The surface this nanobody covers on segregation and condensation protein B from Bacillus licheniformis is a patch of strands and loops flanked by helices. It mixes nonpolar side chains with exposed backbone and several acidic residues.

Target sequence: MTLDIVNWKAIVEALLYAAGDEGLTKKQLLSVLEVDEAELLDIMLDVKETYEKEDRGIELVEYADTYMLSTKKEFAVYLKKLIEAPSKGLSQAALEVLAIVSYKQPITRAEVEEIRGVKSERILQSLVAKALLCEVGRADGPGRAILYGTTETFLEQFGLKTLEELPPLPENVEEDGVQEEADLFFENFNQTFEDLK

Starting nanobody: QVQLVESGGGLVQAGGSLRLSCAASGFTYSTAFMAWYRQAPGKEREWVAAINLARGGTRYADSVKGRFTISRDNAKNTVYLQMNSLKPEDTAVYYCNVVEALRGGYIEEYWGQGTQVTVSA

This is the structural model for those sequences.
Amino acid sequence: MTLDIVNWKAIVEALLYAAGDEGLTKKQLLSVLEVDEAELLDIMLDVKETYEKEDRGIELVEYADTYMLSTKKEFAVYLKKLIEAPSKGLSQAALEVLAIVSYKQPITRAEVEEIRGVKSERILQSLVAKALLCEVGRADGPGRAILYGTTETFLEQFGLKTLEELPPLPENVEEDGVQEEADLFFENFNQTFEDLK
Amino acid sequence: QVQLVESGGGLVQAGGSLRLSCAASGFTYSTAFMAWYRQAPGKEREWVAAINLARGGTRYADSVKGRFTISRDNAKNTVYLQMNSLKPEDTAVYYCNVVEALRGGYIEEYWGQGTQVTVSA
């Protein structure tokens, strides 16, 4: 009876909460839950419907093959009133992406990845879900790539009044080490925020 | 209250130049982005260029790279689009767009009424 029913919704909620800003891929969920793809689809649709109810402040977000929990956009007015930022539990990778975007915005995912030398889709999704980044436009070209920018939440969490408070990048970087450029952005970012970690 | 006023459109021969202006007020520059879009008759609106008003970072559509330059004058609350080496395919209504990136990931988006650019062969 109820004792024998697997509470998939509670399990998925706990997993997504624990995964935090990186979320979980479809493949990870298949492996952990030990279900097939059709079963996972049914479970995730049920989870999504649960969060669609008007008495829930969070929602299930799906981007590409990754799932995560995020606050609902209709509550942004109330979230704007929140004085202090979310926890400072951002990963090193998230801080690197934030640094790149803060200096180079408006910027696409492909351009972030070019600078970092590694895939960054999940990190960008996570930073958008945390309201530290948002879509500020769409670039021309295949797929109409999202242009990312930092938000007022970003400025507040990092104690900035304007982005001009970030130190300037050295202009004579010989380039073009893509990894070297990313390290430079991150290093300058950290110098501004000595206690971020 | 946000207000956007475009100007500088007109008729020009291929190879010529025009400078579009967008006077914008009523928002904060710390989280604002301005962009130019264009829409040719019978086509969908397409993005042309964008600028971060706080730091001046710019982006361009491939079709206009090297010919168009977006710039800002924050003292005058104005963004410019310098259009050089114009081609007949640049003929469109050009729209100024402002996006404010607010708390909670909230976006405020504003559009001007547009200015016609016509490039004759």

Every structure and effect on binding here is a computed estimate, and none is measured. Residues are numbered sequentially along each chain, without an antibody numbering scheme.

At the start, binder F33 in CDR1 rests against target Q105, P106, V136 and G149. CDR2 reaches target Q105 and L163, while CDR3 runs past target C134 and T151 to E156. Each step makes substitutions in the parent, meaning the best binder so far.

A50→I and N52→V change CDR2, where A50 grazes target P106 and N52 leans on target Q105. If built, would this variant be expected to beat the parent at binding? Probably not; they come out about even, and the parent stays. I50 now presses against target P106 and V52 keeps the Q105 contact, but binder F33 loses its hold on that proline. One contact may simply replace another.

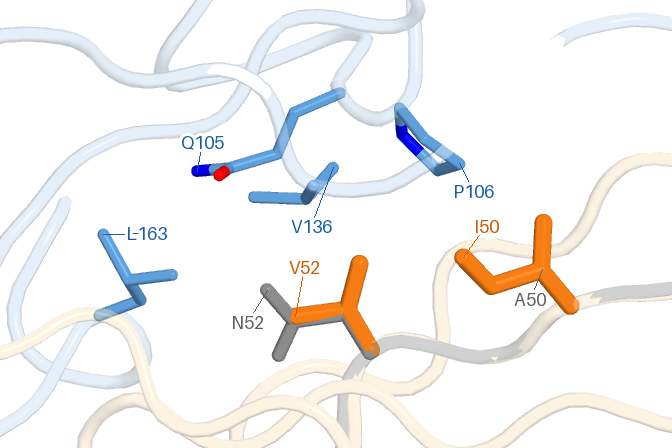
N52→V and A50→I near target Q105, P106 and V136, with old side chains in gray (overlaid on the new pose), new ones in orange and target residues in blue. Dashes in these pictures mark polar contacts in a single prediction; the text goes by what most predictions agree on, which may be fewer bonds.

A101→R replaces a CDR3 alanine that sits against target T151 and shares a backbone hydrogen bond with target E152. Gain, loss or no change? A large predicted loss. The variant cannot be placed reliably on the target. Arginine might seem to suit an acidic neighbourhood, but where two backbones approach so closely there is probably little room for it.

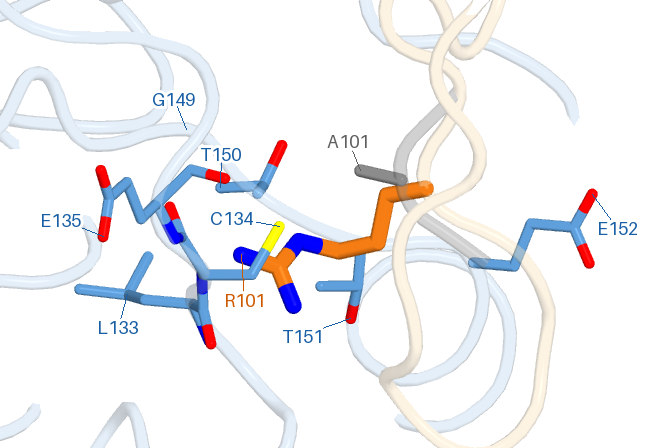
A101→R laid onto the parent's pose, among target C134, T151 and E152.

S30→P alters a CDR1 contact with target T162, and L102→T a CDR3 contact with target E152. In short, what is the expected effect? Binding is expected to diminish. No dependable pose emerges to explain why. Proline restricts the backbone and threonine branches close to it, so either could disturb its loop.

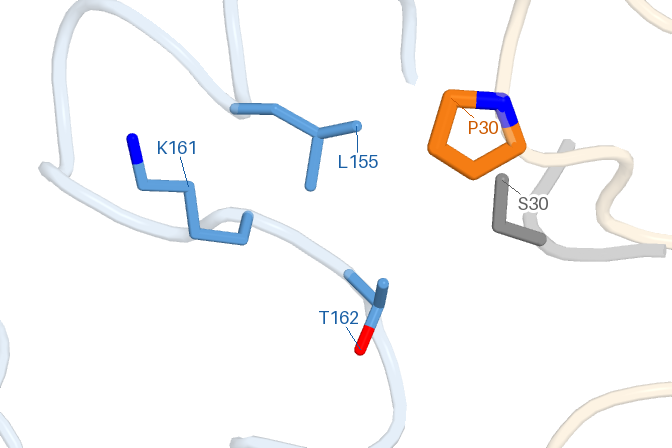
S30→P beside target L155, K161 and T162.

F33→Y adds a hydroxyl to the ring lying among target Q105, P106, V136 and G149, while I107→L reshapes the CDR3 side chain on target C134. Does predicted binding rise? No, it falls, and the starting design remains the parent. The variant's placement is uncertain. Burying a hydroxyl without a partner could be costly, but that cannot be separated from the leucine's effect.

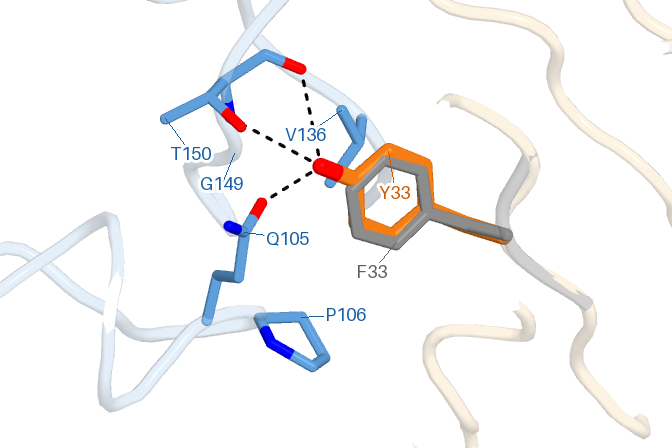
F33→Y among target Q105, P106, V136 and G149.

G57→N gives a side chain to a CDR2 glycine that only brushes target Q105 and P106. Is the modelled effect on affinity positive, negative or null? Positive, and this variant becomes the parent. N57 forms hydrogen bonds to the backbone of target Y103 and Q105. The substitution stands alone, so the gain belongs to it, probably because a short amide reaches backbone groups that glycine leaves unpaired.

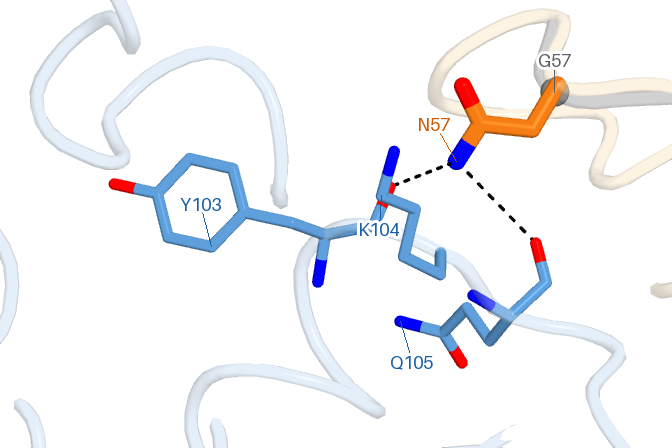
G57→N beside target Y103, K104 and Q105, with the old binder laid onto the new pose.

S30→R replaces the serine against target T162, and I107→T puts a smaller, polar residue at the contact with target C134. Do they reduce predicted affinity? No, they raise it, and both are carried forward. R30 forms a salt bridge with target E152, while T107 still lies on target C134. The new charge pair is the likeliest explanation, although neither substitution is tested alone.

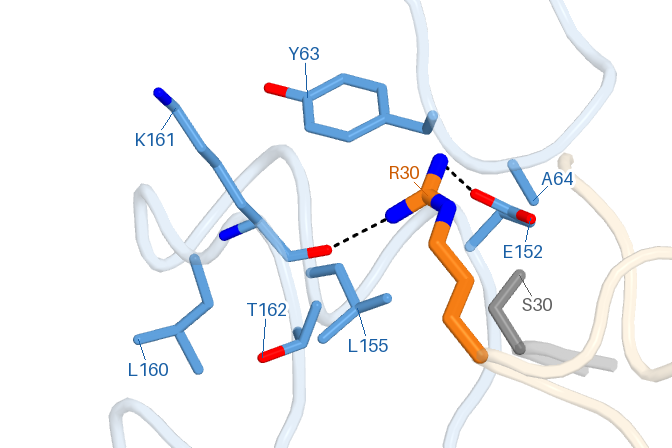
S30→R with target E152, L155, K161 and T162.

R55→L removes a CDR2 arginine that lies against target L163 and hydrogen-bonds to its backbone. It comes with Y106→R, at a CDR3 position with no lasting target contact. Would this variant, if made, outdo the parent at binding? Most likely yes, by the prediction, and it becomes the new parent. L55 nestles against target Q105 and L163, and binder N52 regains its contact with Q105. R106 stays clear of the target. Nonpolar packing may more than repay the lost hydrogen bond, though an indirect effect of R106 remains possible.

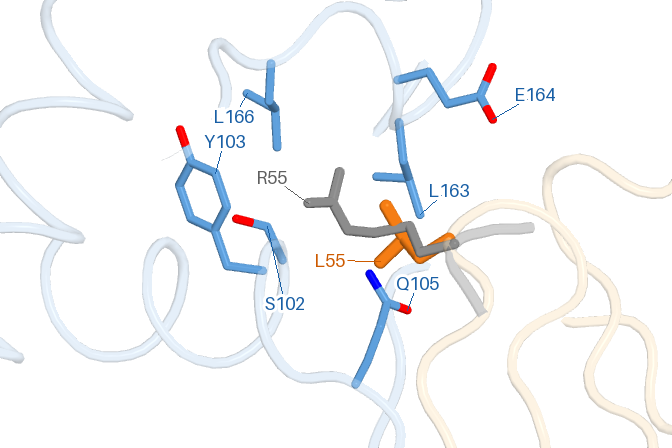
R55→L near target Y103, Q105 and L163.

The next step combines T31→I, N57→Q, R103→Q and T107→R. In the parent, T31 touches target E152, N57 bonds to the backbone of target Y103 and Q105, R103 pairs with target E156, and T107 meets target C134. Is that a gain, a loss or no change? A large computed loss, with no trustworthy pose to inspect. Plausibly, glutamine is too long to reproduce the bonds of N57, and it lacks the charge of R103, but any of the four could contribute.

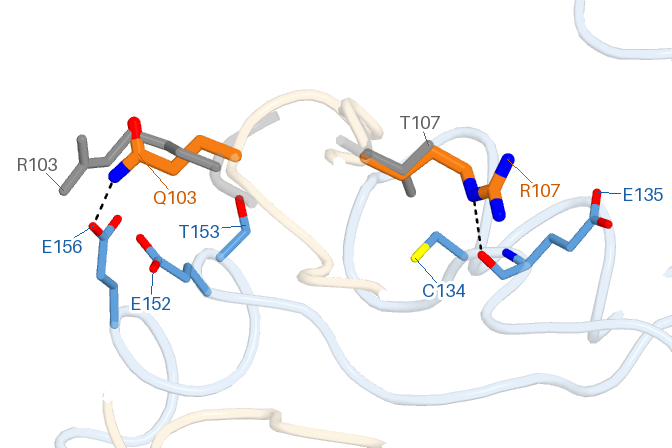
R103→Q and T107→R near target C134, E135, E152 and E156.

A101→N and G105→T enlarge two small CDR3 residues. A101 holds close to target T151 and the E152 backbone, and G105 skims target A131, C134 and T151. Briefly, what should happen to binding? It is expected to diminish sharply. The binder finds no convincing position on the target. As with arginine at binder position 101, crowding is a reasonable guess, and losing the flexible glycine may add to it.

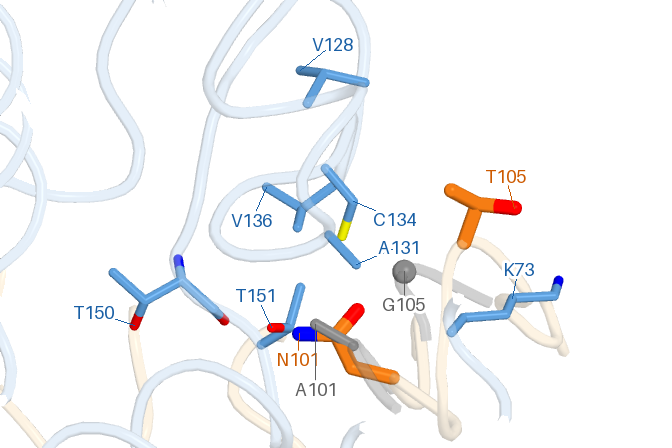
A101→N and G105→T laid onto the parent's pose, near target A131, C134 and T151.

R30→D, A50→Y, N57→W and R59→I arrive together. R30 pairs with target E152, touches L155 and bonds to the K161 backbone. A50 grazes target P106, N57 bonds to the target backbone, and R59 in CDR2 lies across target P106 and L147 while pairing with E111. Can you tell whether modelled binding rises? It falls steeply. D30 turns to target K73 and T162, and Y50 gains packing on target P106, but W57 and I59 make only glancing contact with target Y103 and P106, respectively. Losing the N57 bonds and reversing the charge near target E152 are plausible causes, though the step isolates neither.

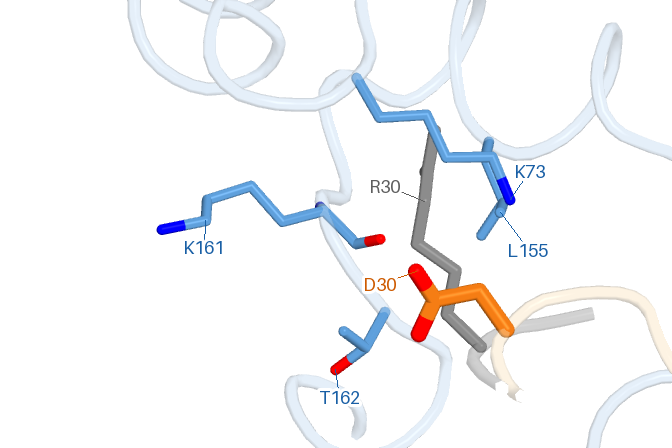
R30→D with target K73, L155, K161 and T162, the old binder laid onto the new pose.

Now consider N52→T, L102→F, G105→S and T107→Q. N52 rests on target Q105 and T107 on target C134. L102 lightly touches target T151 to T153, and G105 skims target A131, C134 and T151. Is the predicted effect on affinity positive, negative or null? Strongly negative. The pose is too uncertain for contacts to explain the result, although three changes within CDR3 could well alter its shape.

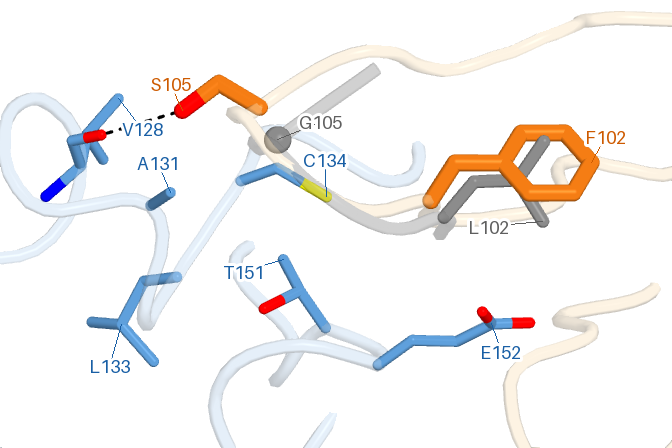
G105→S and L102→F near target A131, C134, T151 and E152.

N57→G removes the side chain bonded to target Y103 and Q105, and V99→N makes the CDR3 contact with target V136 polar. Does the pair reduce computed affinity? Yes, greatly. G57 is back to brushing target Q105 and P106, while N99 stays against target V136 and adds a hydrogen bond to its backbone. Undoing the earlier gain at binder position 57 probably explains part of the drop. Burying an amide in place of valine may also cost more than the new bond returns.

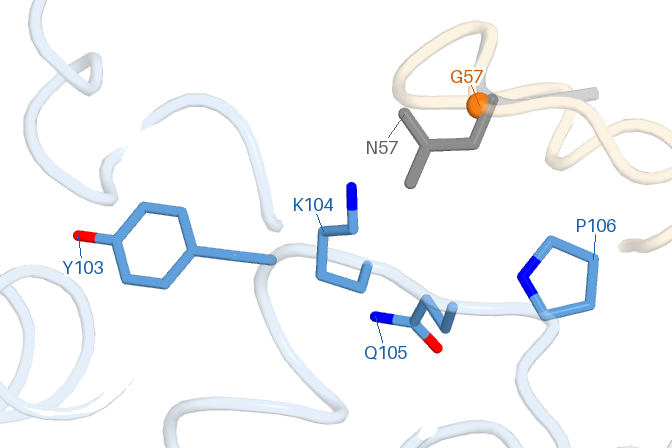
N57→G beside target Y103, K104, Q105 and P106.

A54→N, R59→T, G104→L and G105→T span CDR2 and CDR3. A54 just reaches target L163 and E164, and R59 contacts target P106, L147 and E111. The G104 backbone bonds to target T153, and G105 passes close to target A131, C134 and T151. Would this variant be expected to bind better than the parent? Probably not; it falls far short. N54 meets target L163, T59 keeps only target P106, L104 retains the backbone bond, and T105 reaches target V128 and A131. Elsewhere, contacts both appear and vanish, with binder A101 leaving target T151. Replacing both glycines may shift CDR3, but the contacts do not settle the cause.

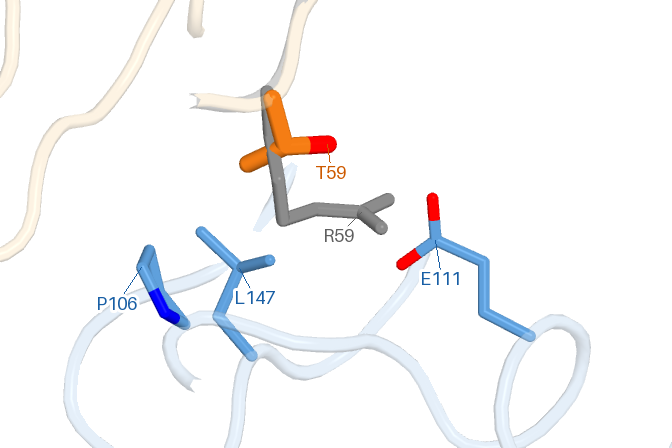
R59→T near target P106, E111 and L147, with the old binder laid onto the new pose.

R30→K, A54→I, N57→R and T107→M change, respectively, the salt bridge to target E152, the light touch on target L163 and E164, the bonds to the target backbone, and the contact with target C134. Gain, loss or no change in predicted binding? Loss. I54 packs more fully against target L163 and E164, but K30 keeps only target L155, and M107 hardly reaches target C134. R57 gives up the backbone bonds and sets a positive charge beside target K104, which may help outweigh the added packing.

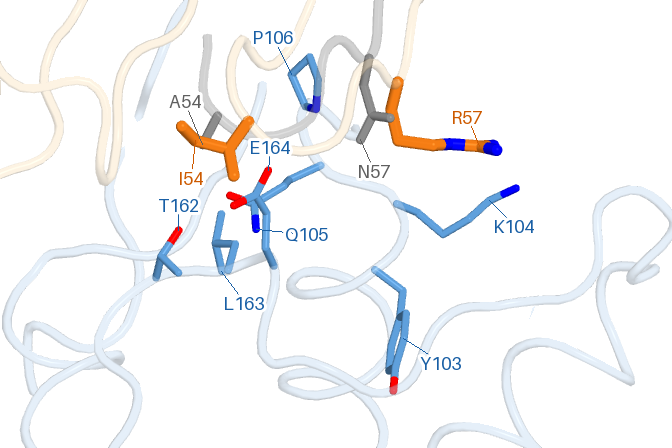
N57→R and A54→I with target Y103, K104, Q105, L163 and E164.

R30→K and R59→K keep the charges that pair with target E152 and E111. With them come V99→P, at the contact with target V136, and G104→H, where the binder backbone bonds to target T153. What effect is expected? Much weaker binding. Both lysines form the salt bridges, and P99 still touches target V136. However, H104 now lies against target E59 and V61, binder A101 loses its backbone bond to target E152, and binder R103 loses its pairing with target E156. This suggests that proline, histidine or both push CDR3 out of place.

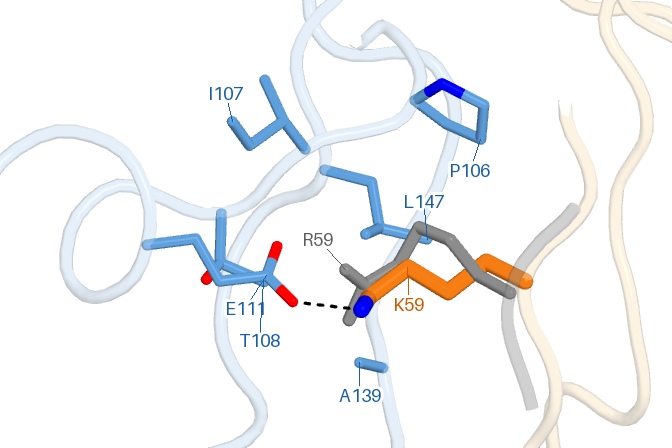
R59→K beside target P106, E111 and L147.

T28→D and Y29→R in CDR1 accompany A54→V and R59→I in CDR2. T28 grazes target E152, Y29 has no stable target contact, A54 just reaches target L163 and E164, and R59 covers target P106 and L147 while pairing with E111. Does predicted binding rise? Yes, it rises, and all four substitutions are kept. V54 settles against target L163 and E164, I59 covers target P106 and L147 without the salt bridge, and binder N57 adds contact with target K104. Neither D28 nor R29 engages the target steadily. Closer nonpolar packing by CDR2 is a plausible reason, although no single substitution can take the credit. R59→I also appears in an earlier, much poorer combination, which shows how little a group's outcome says about each member.

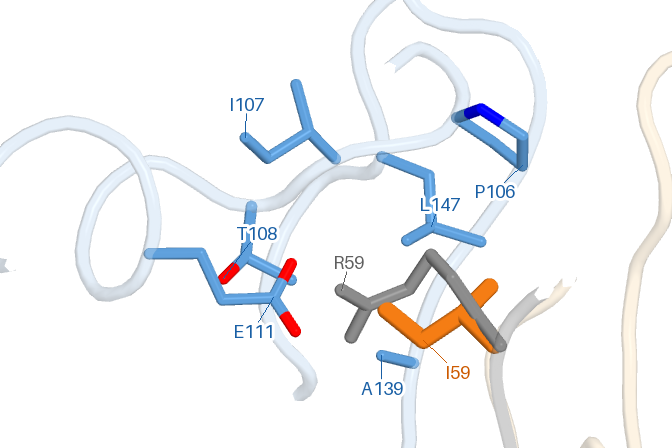
R59→I beside target P106, E111 and L147.

The best design overall carries T28→D, Y29→R, S30→R, A54→V, R55→L, G57→N, R59→I, Y106→R and I107→T. It is predicted to bind far better than the start, and its interface is modelled with confidence.

Final sequence: QVQLVESGGGLVQAGGSLRLSCAASGFDRRTAFMAWYRQAPGKEREWVAAINLVLGNTIYADSVKGRFTISRDNAKNTVYLQMNSLKPEDTAVYYCNVVEALRGGRTEEYWGQGTQVTVSA

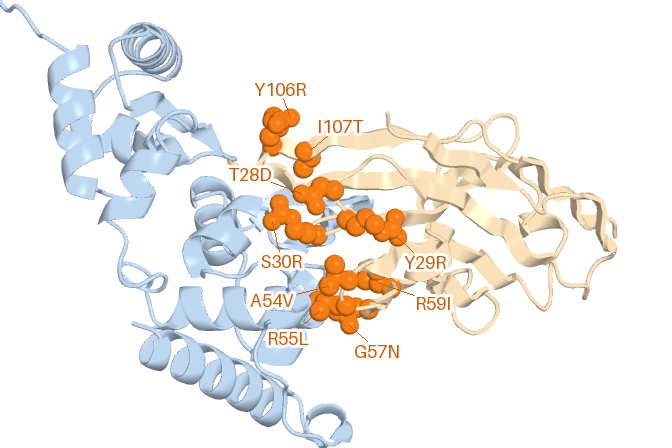
The whole final complex, with the target in pale blue, the binder in pale orange and side chains that differ from the start as orange spheres.

Against this target, the predictions most clearly favor asparagine at binder position 57, bonded to the backbone of target Y103 and Q105. Around it, they favor medium-sized nonpolar side chains: binder V54 and L55 against target L163, and binder I59 over target P106 and L147, where the salt bridge to E111 appears dispensable. The acidic helix seems best met by arginines, with binder R30 on target E152 and binder R103 on target E156. Apart from N57, these preferences come from combined substitutions and are less certain.

The favored designs also keep binder F33 and V99 on target V136, framework W47 on target A139 and L147, and a compact residue such as binder T107 on target C134. CDR3 stays small at A101, G104 and G105, which probably lets its backbone bond to target E152 and T153. The predictions argue against bulk at binder position 101 and, more tentatively, against replacing those glycines, adding polar groups at binder positions 33 and 99, or putting a larger or positive residue at 57.